The surface this binder covered was a patch of β-sheet, with its adjoining loops, on a TusA-related sulfurtransferase from Alicyclobacillaceae. The binder was a helical minibinder of 81 residues. All structures and effects on binding described here came from computational prediction, and none was measured at the bench.

Target sequence: MDIAEQLVVHRSDAVLSIDAREAIRKGFHPRHEILQMVDEAPVGTLCEIHTPHRPGPLISAIQGMGLNVVTMEVEPGHWRLRAMKM

Starting binder: SEEDARLVKEVVSEARNAASMSEEELESLARRAESLVERSRSRRLRRIARRWLRMVKFFLEAVREERRREEGEGEEEEDFQ

This is the structural model for those sequences.
Amino acid sequence: MDIAEQLVVHRSDAVLSIDAREAIRKGFHPRHEILQMVDEAPVGTLCEIHTPHRPGPLISAIQGMGLNVVTMEVEPGHWRLRAMKM
Amino acid sequence: SEEDARLVKEVVSEARNAASMSEEELESLARRAESLVERSRSRRLRRIARRWLRMVKFFLEAVREERRREEGEGEEEEDFQ
Repeated sequence: MDIAEQLVVHRSDAVLSIDAREAIRKGFHPRHEILQMVDEAPVGTLCEIHTPHRPGPLISAIQGMGLNVVTMEVEPGHWRLRAMKM
Repeated sequence: SEEDARLVKEVVSEARNAASMSEEELESLARRAESLVERSRSRRLRRIARRWLRMVKFFLEAVREERRREEGEGEEEEDFQ
């Protein structure tokens, strides 16, 4: 079972958008796969990640890569993380 | 327009250091990038300015969030996973 296949990923105009809401609701833990995509993204890519709850461990991991992370609860059941690939 | 191209190059050059800029520096840079997006007659230069404006706005948001955290002693947030 490939956890990455459960993620909805779009790339457009130096934006990487990863929607993990359905994967997480199904009980998957796609942190490793998300971190890999952020790591592989070209410098200058805005990485946007969507989750159903605030993903503390994922935020910490992205910060551990040396990136700033901005978070926002868009609405109940929808959190949005942003990080600028440097 | 040669002047617009020069101004875009300045914005791009400054924005490479956006992660270490102060809030005031980022605000100034954002205004300059917004002006180029709105006024440049070149679609290519407007596209470049928009991309770098996105980067500058990200870091401006990040600096403002850090300031709020420091002033309010931070907001506790629940973790999951």

At the start, the binder met the target through its third helix. Binder F58 lay among target N68, V70, R82, A83 and M84, while binder M55 and F59 rested on target M84, and binder E61 on target V70. Binder R54 lay across target V15 and L46 and reached target D13 with a salt bridge and a hydrogen bond to its backbone. Each variant was built on and compared with the best design so far, called the reference.

The E61G/E78F variant was predicted to engage the target less strongly than the starting design did. Binder E61 had leaned on target V70, whereas E78, in a binder loop, had no regular partner. The variant could not be placed reliably on the target. Glycine removes a side chain and tends to loosen a helix, making E61G the likelier cause, though the two substitutions were not separated.

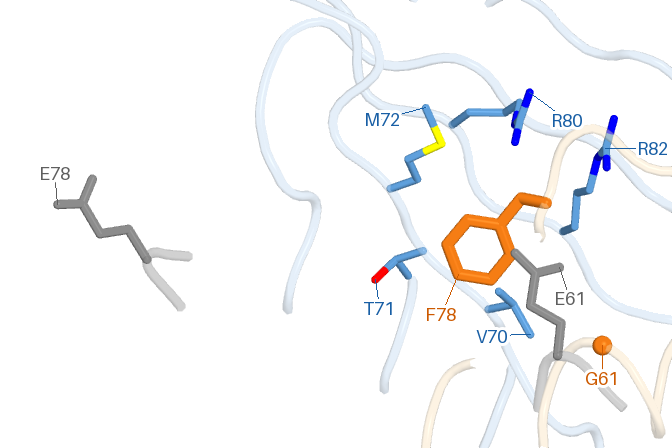
E61G/E78F with target V70, T71, M72, R80 and R82, showing old side chains in gray, new ones in orange and target residues in blue. Dashes in these pictures mark polar contacts in a single prediction; the text goes by what most predictions agree on, which may be fewer bonds.

Variant F58Q brought a loss in predicted affinity. The binder's phenylalanine had spanned the sheet from target V70 to M84, and with glutamine no dependable binding position emerged. A flexible polar amide was probably a poor replacement for a flat ring on these nonpolar side chains.

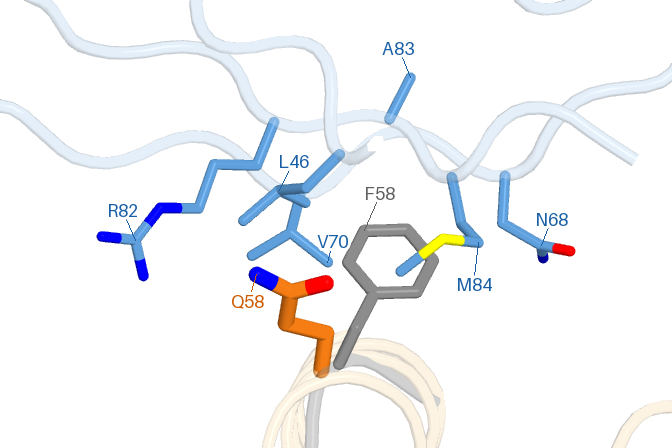
F58Q laid onto the earlier design's pose, with target L46, N68, V70, R82, A83 and M84.

Predicted affinity for the E65Q variant went up. Binder E65, on helix 3, had only grazed target V69, V70 and T71. Glutamine settled against V70 and hydrogen-bonded to the backbone of T71, while binder F58 gained contact with target L46. Unlike a charged carboxylate, an amide can donate a hydrogen bond, which may explain its fit beside exposed backbone. This variant became the reference.

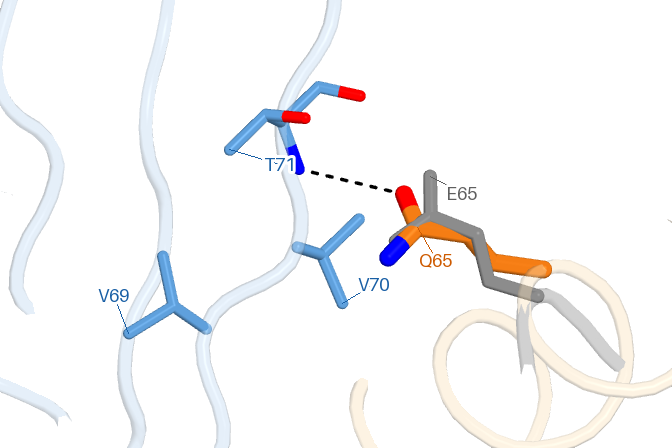
E65Q beside target V69, V70 and T71.

The thing to know about M55K/Q65I is that it greatly weakened the predicted interaction. Binder M55 had covered target M84, and binder Q65 had bonded to the backbone of target T71. Lysine brought charge to a nonpolar contact, and isoleucine's side chain cannot hydrogen-bond. With no trustworthy model of the complex, the loss could not be assigned to either.

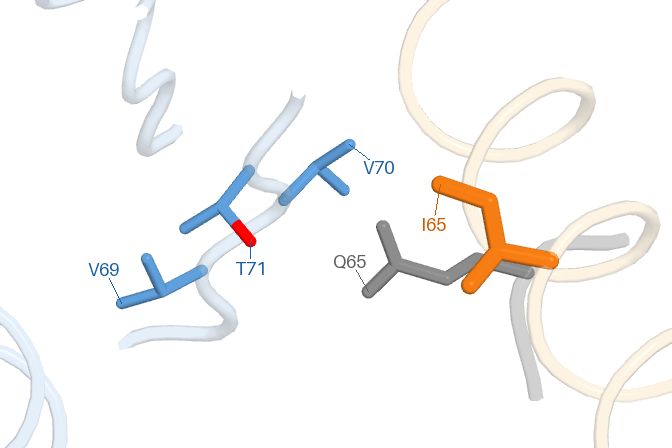
Q65I with target V69, V70 and T71.

The R54I/F80R variant's modelled binding outperformed the reference. Binder R54 had lain over target V15 and L46; isoleucine kept the L46 contact, a natural pairing of aliphatic groups. Binder position 80, in a loop, had no lasting contact before or after. Elsewhere, binder R51 gained a hydrogen bond to the backbone of target D13, and binder E61 gained salt bridges with target R80 and R82. Isoleucine may have let the helix seat better, but the gain belonged to the pair, and both were carried forward.

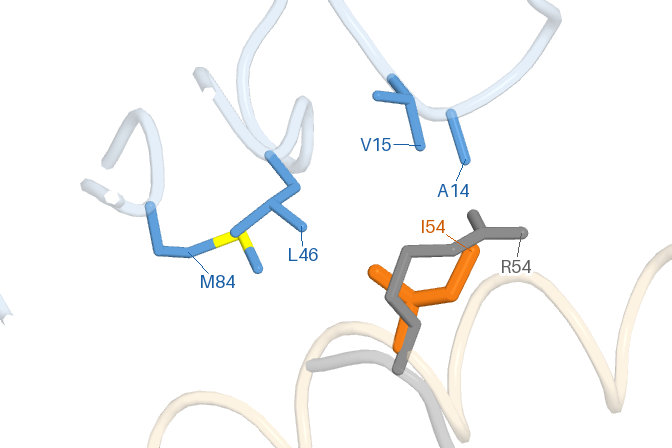
R54I near target A14, V15, L46 and M84.

The F58W/E61M variant was predicted to engage the target far less strongly than the reference did. Binder F58 had filled the middle of the site, and E61 had paired with target R80 and R82. The new side chains could not be located with confidence. Tryptophan may have been too bulky, and methionine cannot form salt bridges, so either could have contributed.

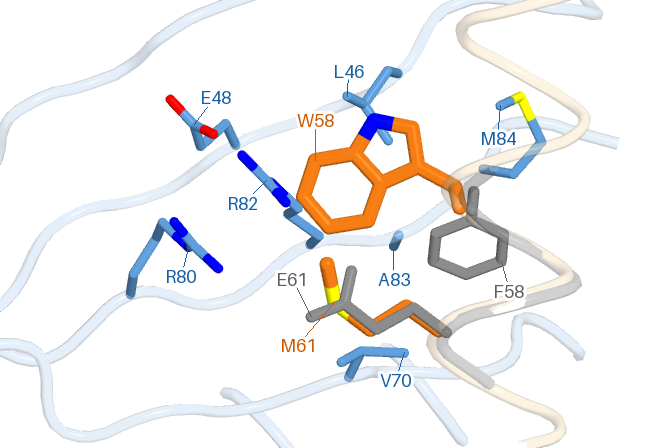
F58W/E61M laid onto the earlier design's pose, with target residues including L46, V70, R80, R82 and M84.

Variant R47V/R51V gave a large loss in predicted affinity. On binder helix 3, R47 had formed a salt bridge with target D13, while R51 had bonded to that residue's backbone and touched target A14. V47 made no stable contact and V51 kept only A14, although binder I54 picked up target V15. Short, neutral side chains apparently could not hold this acidic loop.

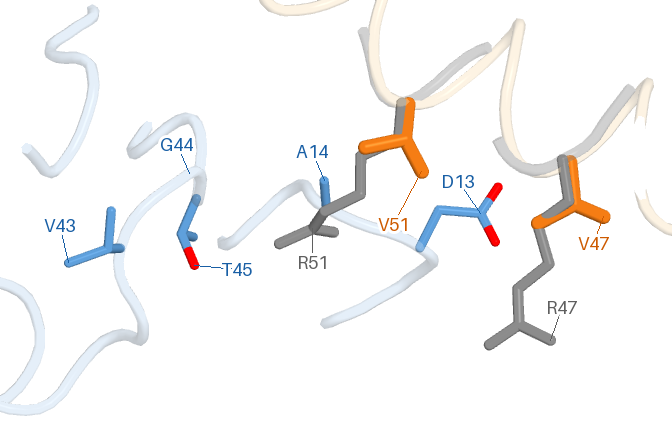
R47V/R51V with target D13, A14, V43, G44 and T45.

Predicted affinity for the R51W variant went down sharply. Tryptophan kept the contact with target A14, lay against target G44 and hydrogen-bonded to its backbone, but gave up the bond to target D13. A salt bridge also appeared between binder D79 and target R54. These additions did not compensate, suggesting that an arginine near D13 was worth more than extra contact nearby.

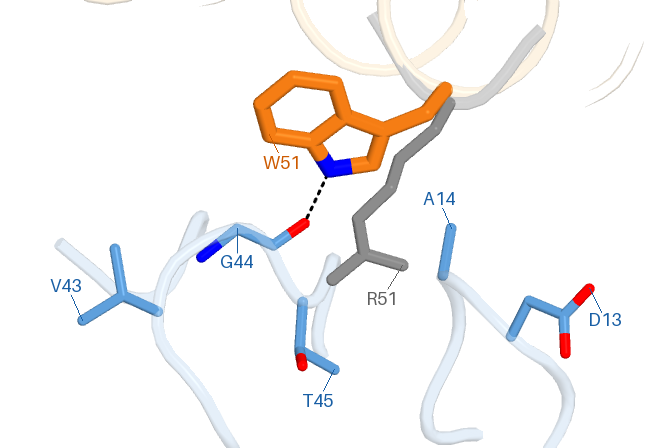
R51W with target D13, A14, V43, G44 and T45.

The main point about F58V/F59L is that it severely weakened the modelled interaction. Binder F58 had covered the sheet, with neighbouring F59 on target M84 and M86. The variant found no convincing position on the target. Both replacements were nonpolar but smaller, so hydrophobic character alone seemed insufficient without the reach of the rings.

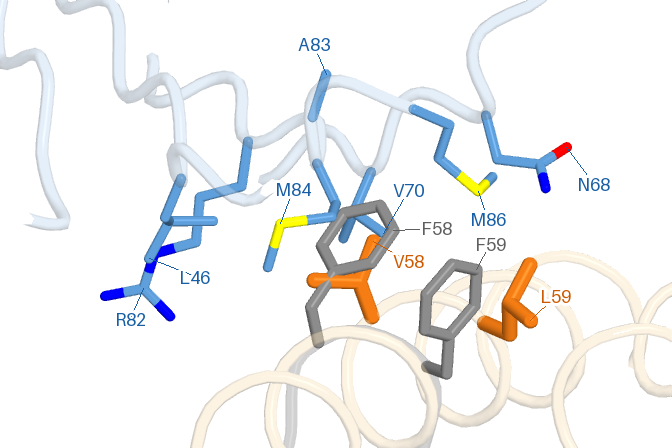
F58V/F59L with target residues including L46, V70, M84 and M86.

The F58V/A62Q variant's predicted binding fell far short of the reference. Binder A62, one helical turn from F58, had only brushed target V70, and the altered complex was too uncertain to read. Valine probably left much of the ring's space empty, while glutamine may have crowded the interface. This pairing could not distinguish the two effects.

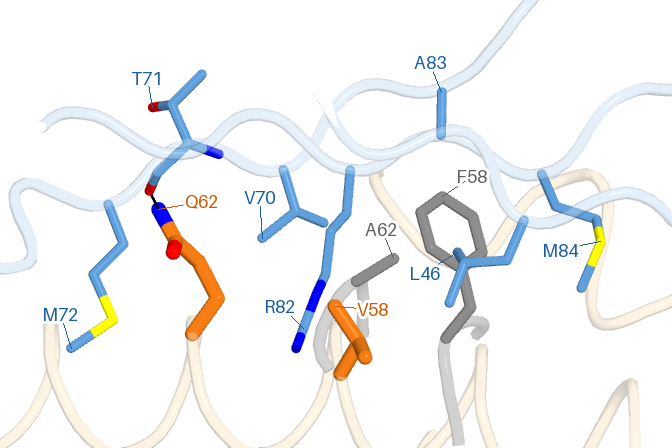
F58V/A62Q with target residues including L46, V70, T71, R82 and M84.

The I54V/F59L variant was computed to engage the target much less strongly than the reference did. Binder V54 still touched target L46, but L59 lost target M84 and only skimmed M86. Two seemingly conservative substitutions were therefore costly together. The visible loss was at the methionines, which pack well against aromatic rings, though trimming a carbon from binder position 54 may also have mattered.

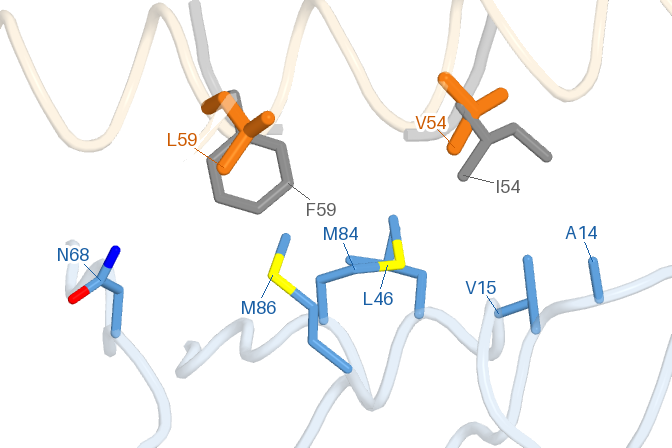
I54V/F59L with target residues including V15, L46, M84 and M86.

Variant I54V/E61N led to a steep loss in predicted affinity. Binder I54 had sat on target L46, and binder E61 had touched target V70 while pairing with target R80 and R82. No reliable arrangement was obtained afterwards. Asparagine, shorter and uncharged, could not replace those salt bridges, but valine's share in the loss remained unknown.

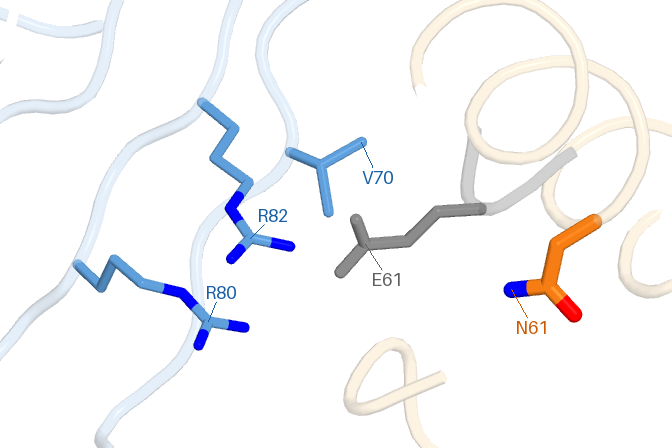
E61N beside target V70, R80 and R82.

Predicted affinity for the R51W/E61M variant dropped a long way. The substitutions removed both the binder arginine at target D13 and the binder glutamate at target R80 and R82, and the binder's placement became uncertain. Because R51W had already been very damaging alone, this result said little about E61M itself.

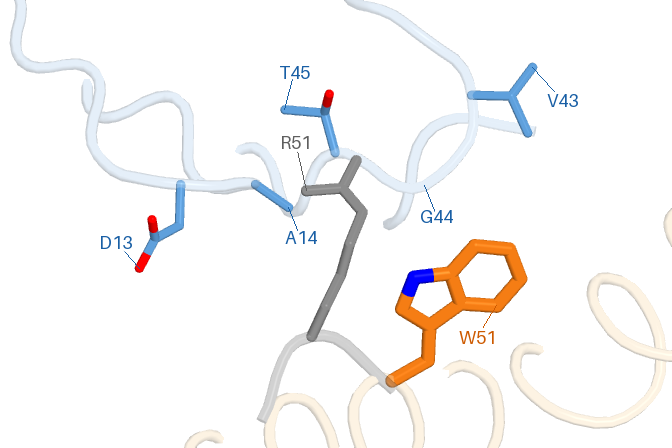
R51W near target D13, A14, V43, G44 and T45.

The thing to know about I54V/Q65M is that it left the predicted interaction much weaker. Binder positions 54 and 65 still touched target L46 and V70 respectively, but methionine lost the hydrogen bonds that Q65 made in this reference to the backbone of target V69 and T71. That pointed to a role for the amide. However, every variant containing I54V fared very poorly, so valine could not be cleared.

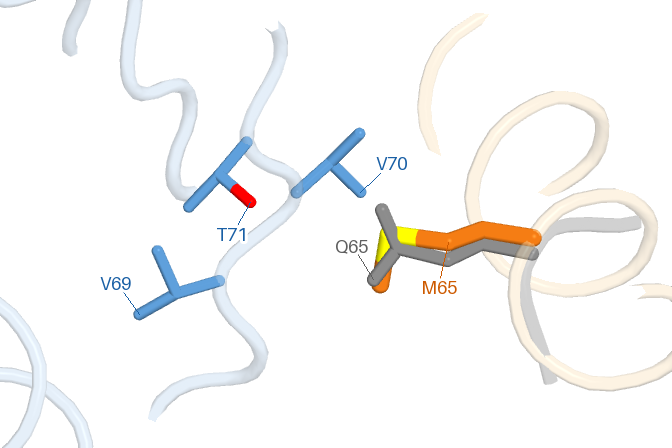
Q65M beside target V69, V70 and T71.

The A19E/W52V variant's predicted binding outperformed the reference. Binder A19, on helix 1, had made no consistent contact, whereas the longer glutamate hydrogen-bonded to target N68. Binder position 52 had no steady partner on the target in either form. Binder R47 also came to rest against target D13, and binder R51 added a salt bridge to it. A foothold from a second helix was a plausible explanation, although W52V could have helped indirectly. Both substitutions entered the reference.

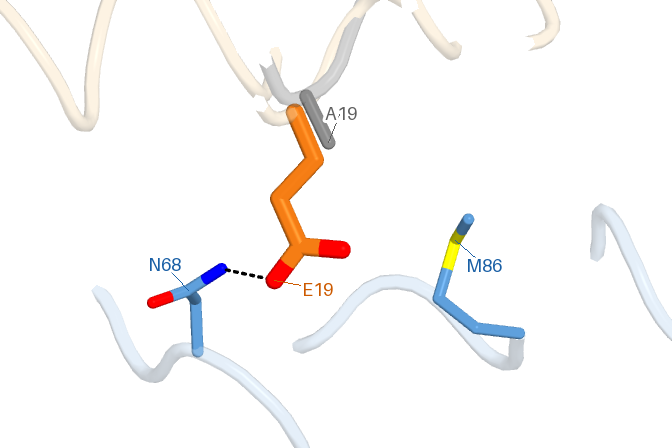
A19E with target N68 and M86.

The E19Q/F59N variant was predicted to engage the target far less strongly than the new reference did. Binder N59 hydrogen-bonded to target N68 instead of covering target M84 and M86, while binder Q19 made a backbone hydrogen bond with N68 and touched M86. The binder shifted, bringing its M55 onto target M86, its A62 onto target N68 and its R69 close to the like-charged target R54. Binder R51 lost its bonds to target D13, and R47 its packing there. Removing the ring may thus have disturbed distant contacts, though E19Q was not tested separately.

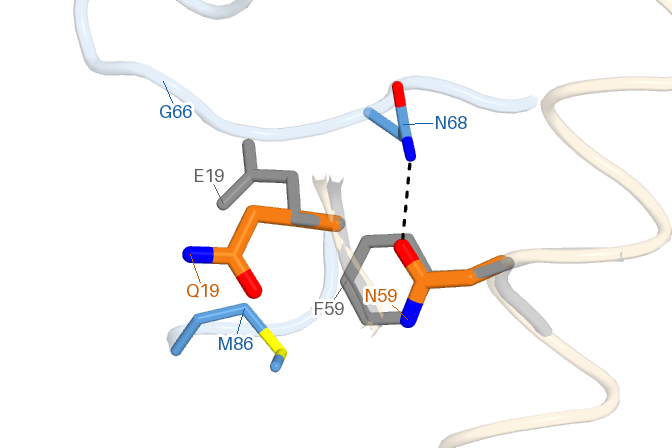
E19Q/F59N with target G66, N68 and M86, the old binder laid onto the new pose.

Variant V52A/M55K came out about level with the reference in predicted affinity. Binder position 52 remained without a regular contact, and K55 lay on target M84 as methionine had, presumably using the hydrocarbon part of its side chain. This hinted that Q65I had driven the earlier M55K/Q65I loss, although the surrounding sequence had since changed. Neither substitution was kept.

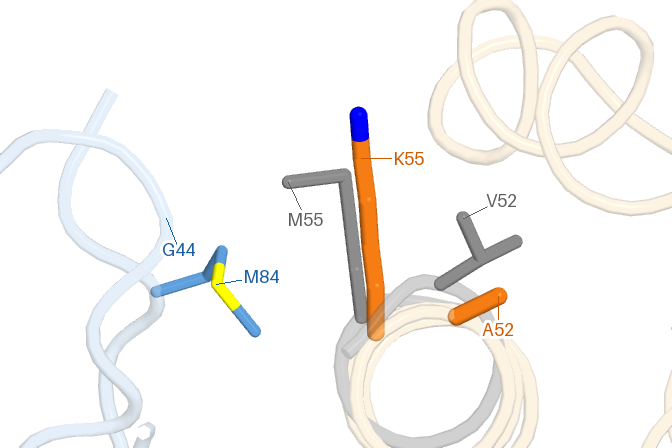
V52A/M55K with target G44 and M84.

Predicted affinity for the M55K/Q65P variant went down. Binder K55 again reached target M84, but P65 lost both the contact with target V70 and the bond to the T71 backbone. The binder moved, and its F59 came off target M84 and M86. Since M55K had just been tolerated, the likelier cause was proline, which lacks glutamine's side-chain amide and distorts helices.

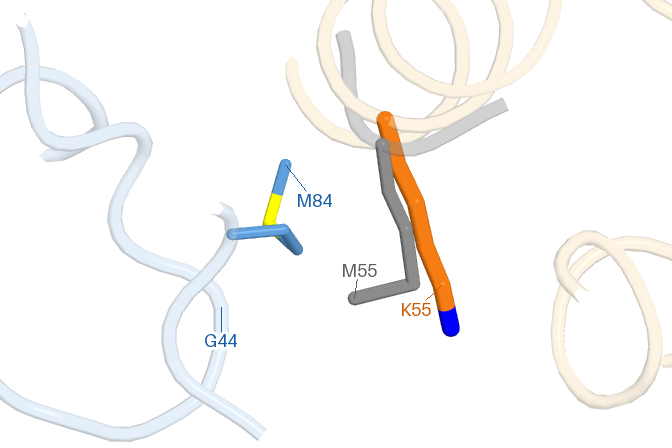
M55K beside target G44 and M84.

The best design overall was the A19E/W52V variant, which carried A19E/W52V/R54I/E65Q/F80R relative to the start. It was predicted to bind far better than the starting design, and its interface was modelled with confidence.

Final binder: SEEDARLVKEVVSEARNAESMSEEELESLARRAESLVERSRSRRLRRIARRVLIMVKFFLEAVRQERRREEGEGEEEEDRQ

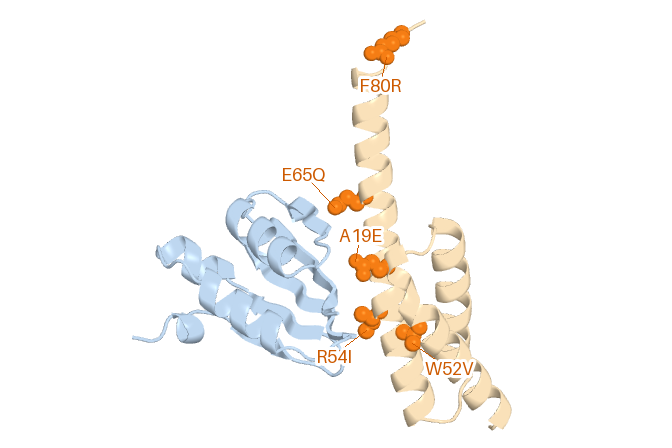
The final complex, with the target in pale blue, the binder in pale orange and the side chains that differ from the start as orange spheres.

For this target, the predictions favored a helix with a nonpolar center and polar contacts at either end. At the center, they favored phenylalanine at binder position 58, among target L46, V70 and M84, and another at 59, over target M84 and M86. Isoleucine at binder 54 suited target L46, while binder 55 appeared to accept either methionine or lysine against target M84.

Around that center, they favored arginines at binder 47 and 51 for target D13, glutamate at binder 61 for target R80 and R82, glutamine at binder 65 for the target backbone at T71, and glutamate at binder 19 for target N68. Single substitutions supported binder R51, F58 and Q65; the other preferences rested on paired changes and modelled contacts. The predictions argued against swapping the central rings for smaller, larger or polar side chains, shortening binder 54, removing the charge pairs, giving up the amide at binder 65, or putting glycine or proline into the binding helix.